User: The target is a DUF1330 domain-containing protein from Clostridia: MEVDVLSLDINVEEFRKFKKSEDQGPVVMLNLLKFKPDGGAQRYGRYASQVEKMVTDRGGKTVYAGLAGELLTGSEEWDAVLLVRYPSRQAFLDMIKSAEYQKAHKDREAALERAVLYETRPGDLRSMGV
The starting binder is a nanobody, numbered sequentially: QVQLVESGGGLVQAGGSLRLSCTASGYPFRLLTMAWYRQAPGKERELVAAIGRRGSTKYADSVKGRFTISRDNTKNTVSLQMDSLKPEDTAVYYCNAELFSFSNFRVTNFWGQGTQVTVSS
Where do they meet?

Model: The binder's CDR3 lies against a target helix around Ala41 to Glu52 and neighbouring strands. CDR1 and CDR2 reach target Pro37 and acidic residues including Glu70 and Asp79. All structures and binding changes here are computed predictions, not observations. Each trial edits the binder and is compared with the reference, the best design so far.

User: What does glutamate in place of Gly52 do?

Model: Predicted affinity falls sharply. This CDR2 glycine only grazes target Pro37, and the variant has no reliable binding pose. There may be little room for a side chain, especially an acidic one near target Asp79.

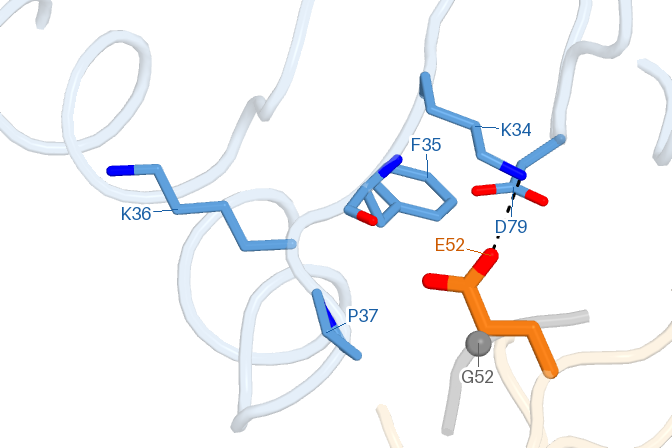
Glutamate in place of Gly52 near target Pro37 and Asp79, with the old residue gray, the new orange and the target blue. These views use one predicted model apiece and draw its polar contacts as dashes; the text follows the consensus of the predictions, so the two can differ.

User: What about lysine in place of Arg30, with tyrosine in place of Lys58?

Model: Predicted affinity increases. In CDR1, lysine keeps arginine's salt bridge to target Glu70. In CDR2, tyrosine rests against target Asp38 as lysine did, and the binder's framework Leu47 now joins it. Better packing there might help, but neither edit is isolated. Both enter the reference.

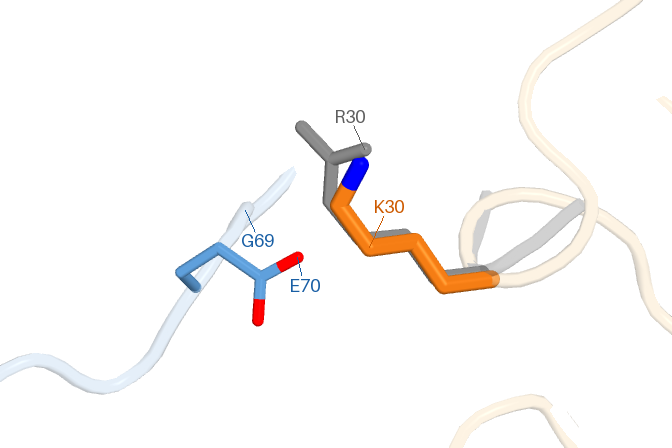
Lysine in place of Arg30, beside target Gly69 and Glu70.

User: And glycine in place of Phe105?

Model: This is expected to be a much weaker binder. The CDR3 ring covers target Gly45, Ala48 and Ser49, small residues that leave the helix surface accessible. Glycine removes that cover and may loosen the loop.

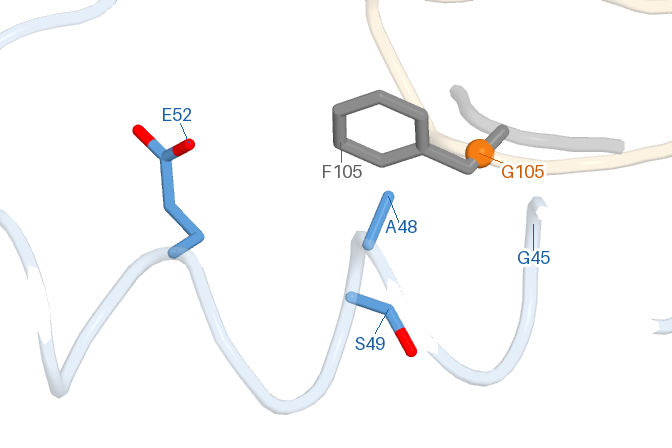
Glycine in place of Phe105, opposite target Gly45, Ala48 and Ser49.

User: How does isoleucine in place of Val107 fare?

Model: Predicted binding is far weaker. This CDR3 valine sits against target Ala41 and Gln42. One extra carbon leaves no dependable pose, suggesting a close fit.

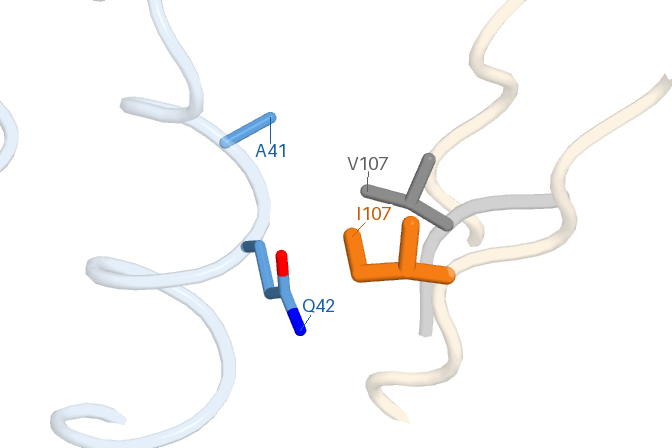
Isoleucine in place of Val107, by target Ala41 and Gln42.

User: Tyrosine in place of Phe102?

Model: Predicted affinity drops steeply. This CDR3 phenylalanine nestles against target Ala65, Gly66, Leu67 and Ala80. The added hydroxyl may lack room or a hydrogen-bond partner on that largely nonpolar patch.

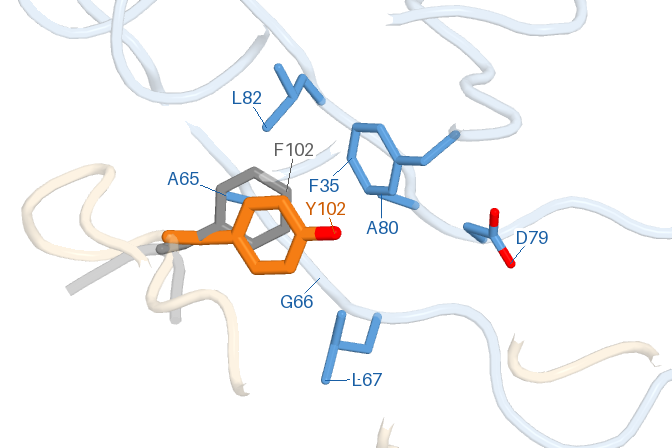
Tyrosine in place of Phe102, near target Ala65, Gly66, Leu67 and Ala80.

User: Asparagine in place of Tyr58, together with methionine in place of Val107?

Model: Predicted affinity decreases greatly. Asparagine offers target Asp38 less surface than the ring, while methionine may overfill the space by target Ala41 and Gln42. Either could be responsible.

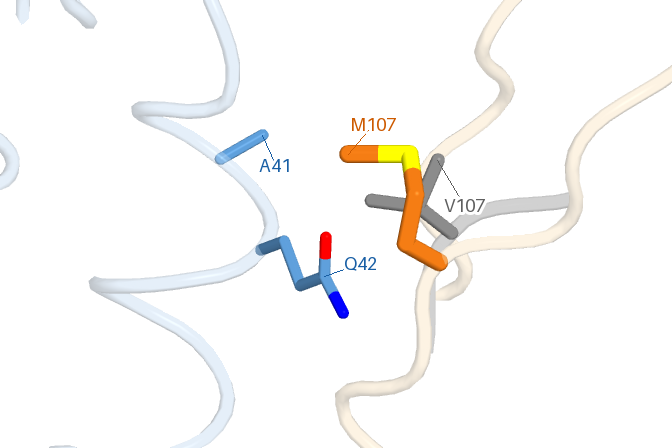
Methionine in place of Val107, by target Ala41 and Gln42.

User: What happens with valine in place of Ala50 and methionine in place of Tyr58?

Model: The pair is expected to bind much more weakly. In CDR2, Ala50 touches target Pro37, which a branched side chain could crowd. Methionine also gives up the flat ring against target Asp38, so the cause is ambiguous.

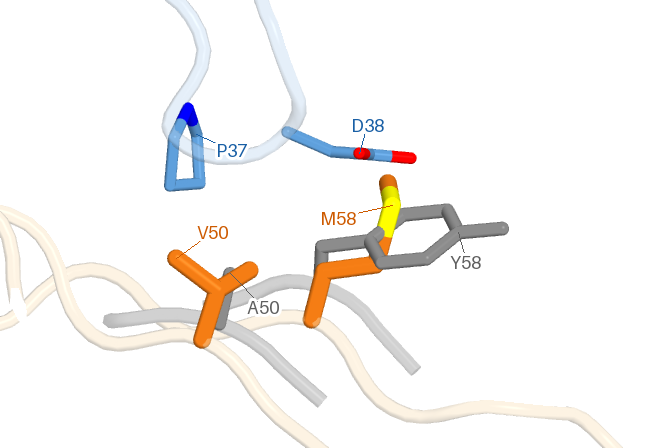
Valine in place of Ala50 and methionine in place of Tyr58, near target Pro37 and Asp38.

User: Glycine in place of Phe100?

Model: Predicted binding becomes far weaker. This CDR3 ring lies on target Ala41 and Gly45, and removing it probably leaves a gap against the helix.

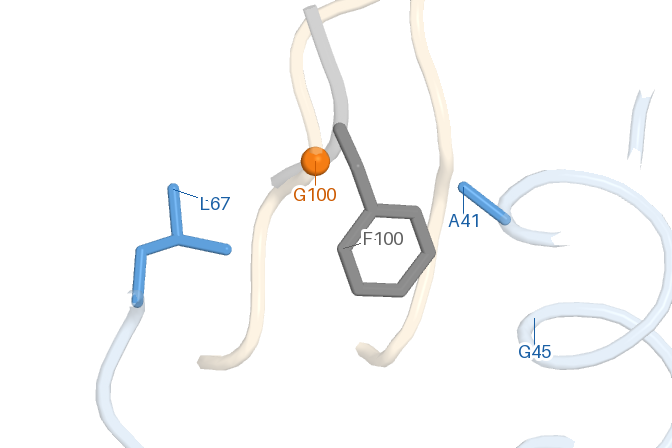
Glycine in place of Phe100, near target Ala41, Gly45 and Leu67.

User: How about tyrosine in place of both Ala50 and Arg54?

Model: Predicted affinity falls a long way. One ring replaces the methyl against target Pro37. The other displaces a CDR2 arginine that touches target Glu77 and hydrogen-bonds to the backbone of target Gly69 and Trp78. Crowding is plausible, but no reliable pose shows where.

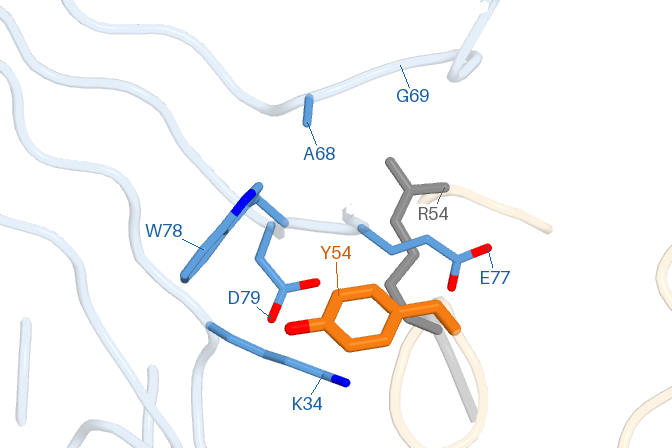
Tyrosine in place of Arg54, overlaid on the reference pose near target Gly69, Glu77 and Trp78.

User: Phenylalanine in place of Tyr58, with tyrosine in place of Phe102?

Model: Predicted binding is much weaker. Tyr102, by target Ala65 and Ala80, causes a similar loss alone, so this says little about removing the hydroxyl near target Asp38.

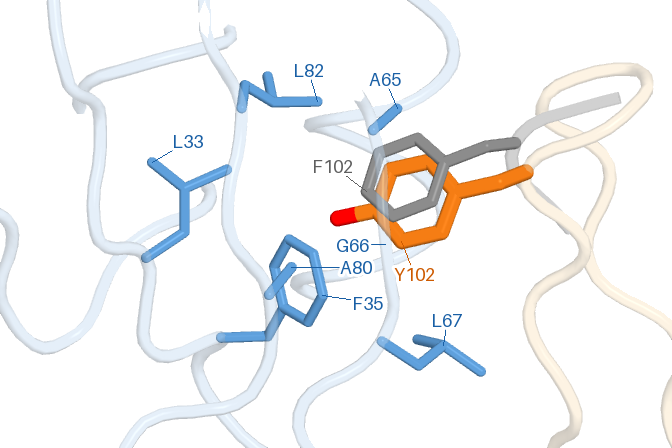
Tyrosine in place of Phe102, near target Ala65, Gly66 and Ala80.

User: Asparagine in place of Ile51, plus alanine in place of Phe105?

Model: Predicted affinity decreases sharply. Alanine, like glycine, probably cannot cover target Gly45, Ala48 and Ser49. Ile51 in CDR2 only brushes target Pro37, but a polar replacement could also unsettle the nanobody's own packing.

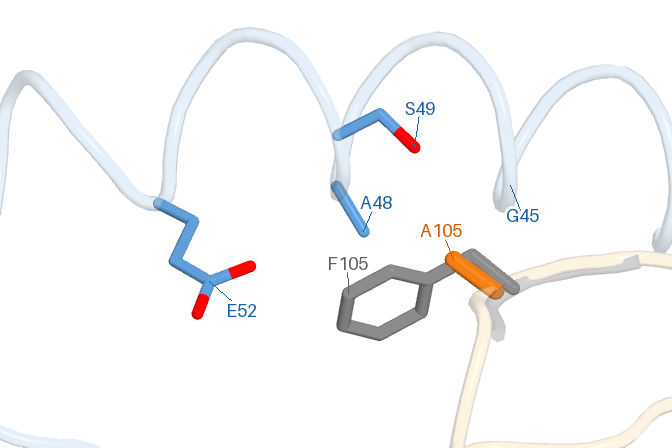
Alanine in place of Phe105, opposite target Gly45, Ala48 and Ser49.

User: What of isoleucine in place of Ala50 and phenylalanine in place of Arg53?

Model: The result is expected to be a far weaker binder. Arg53 in CDR2 lies against target Asp79 and hydrogen-bonds to its backbone and that of target Ala68. Phenylalanine cannot make those bonds, and isoleucine adds bulk at target Pro37. Both may contribute.

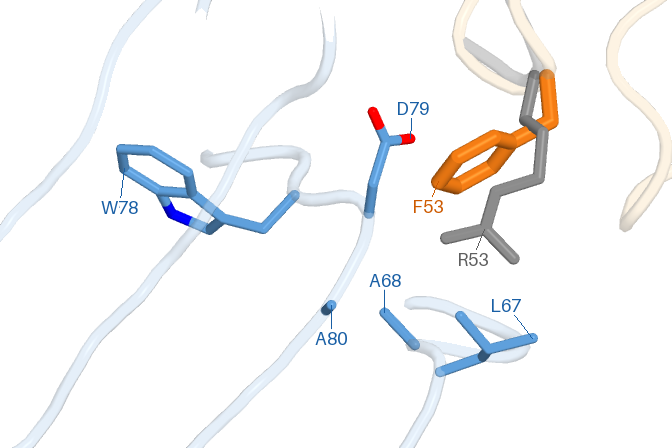
Phenylalanine in place of Arg53, overlaid on the reference pose near target Ala68 and Asp79.

User: And lysine in place of Ala50?

Model: Predicted affinity falls heavily, this time from changing position 50 alone. Every larger residue tried here appears in a variant without a credible pose, suggesting that target Pro37 leaves little room beyond a methyl.

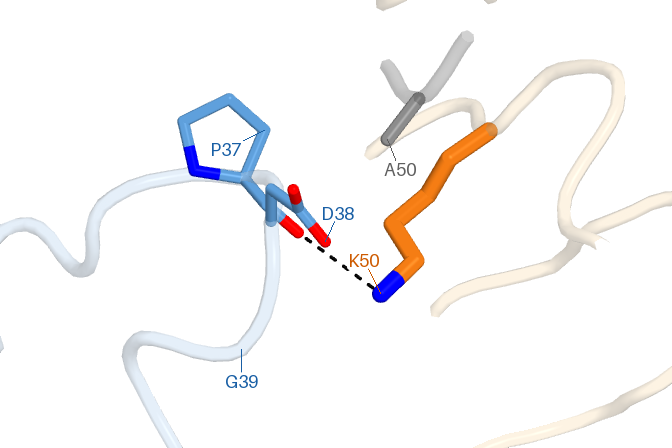
Lysine in place of Ala50, near target Pro37 and Asp38.

User: Glutamate in place of Thr33?

Model: Predicted binding is weaker. This CDR1 threonine rests on target Pro37. Glutamate loses that contact and brings a negative charge close to target Asp79, which probably repels it.

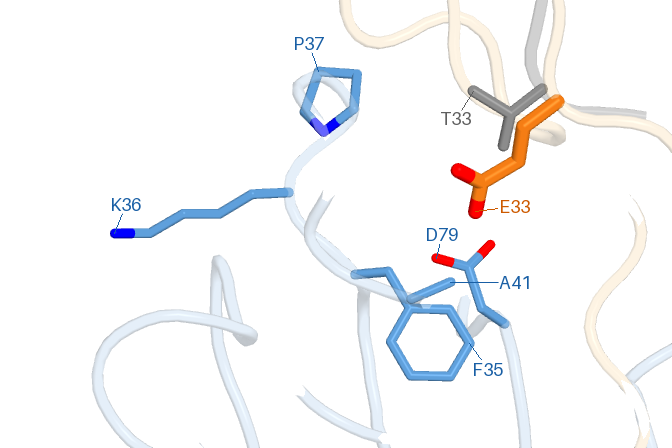
Glutamate in place of Thr33, near target Pro37 and Asp79.

User: Serine in place of Arg54?

Model: Predicted affinity rises. Serine gives up the backbone bonds to target Gly69 and Trp78, but still touches target Glu77 and gains a hydrogen bond to target Lys34. The binder's Arg53 also settles against target Ala68. A small hydroxyl may suit the nearby lysine better than another positive charge. Ser54 joins the reference.

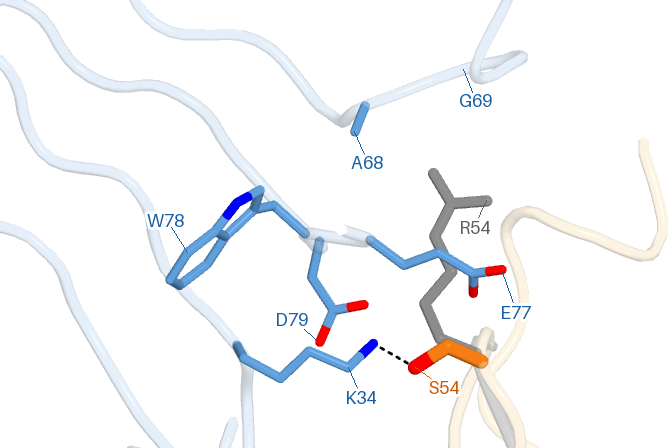
Serine in place of Arg54, near target Lys34, Glu77 and Trp78.

User: Tyrosine in place of Leu31?

Model: This is expected to be a stronger binder. The CDR1 leucine hardly reaches target Ala68 and Gly69, whereas tyrosine lies against target Leu67 and Gly69, apparently filling unused space. The binder's Lys30 gains contact with target Gly69, and its Phe100 with target Phe35, although Arg53 loses its packing against target Ala68. The edit is kept.

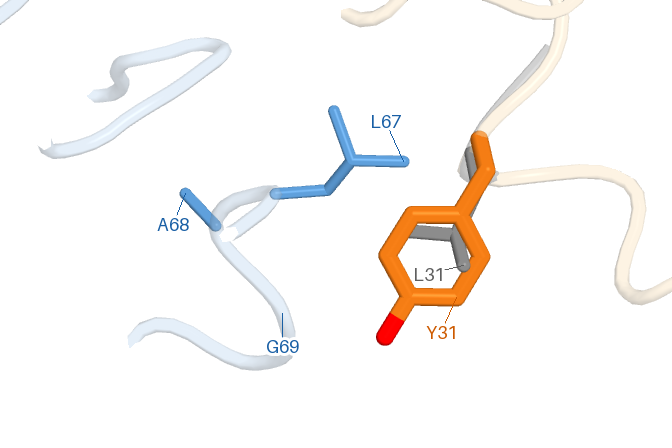
Tyrosine in place of Leu31, beside target Leu67, Ala68 and Gly69.

User: Which design comes out best overall?

Model: The one carrying Lys30, Tyr31, Ser54 and Tyr58, with a confidently modelled interface and much stronger predicted binding than the start: QVQLVESGGGLVQAGGSLRLSCTASGYPFKYLTMAWYRQAPGKERELVAAIGRSGSTYYADSVKGRFTISRDNTKNTVSLQMDSLKPEDTAVYYCNAELFSFSNFRVTNFWGQGTQVTVSS

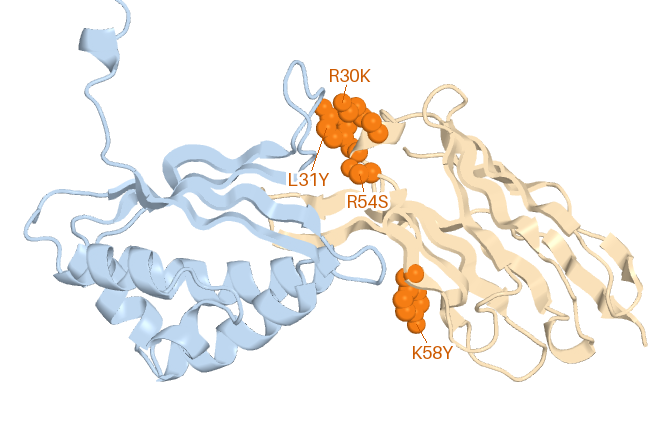
The final complex, with the target pale blue, the binder pale orange and the changed side chains as orange spheres.

User: So what does this target want from a binder?

Model: The predictions favor a closely fitted hydrophobic CDR3: Phe100 and Phe105 over the target helix, Phe102 on the strands and Val107 by target Ala41. They also favor Tyr31 against target Leu67, small residues at binder positions 50 and 52, and uncharged Thr33 on target Pro37.

For polar contacts, the best model pairs Lys30 with target Glu70, Arg53 with target Asp79, Ser54 with target Lys34 and Glu77, and Ser56 with target Glu113. Tyr58 covers target Asp38, though its benefit is never separated from that of Lys30.

The predictions argue against stripping the CDR3 rings, adding a hydroxyl at 102, enlarging 50 or 107, and placing glutamate at 33 or 52.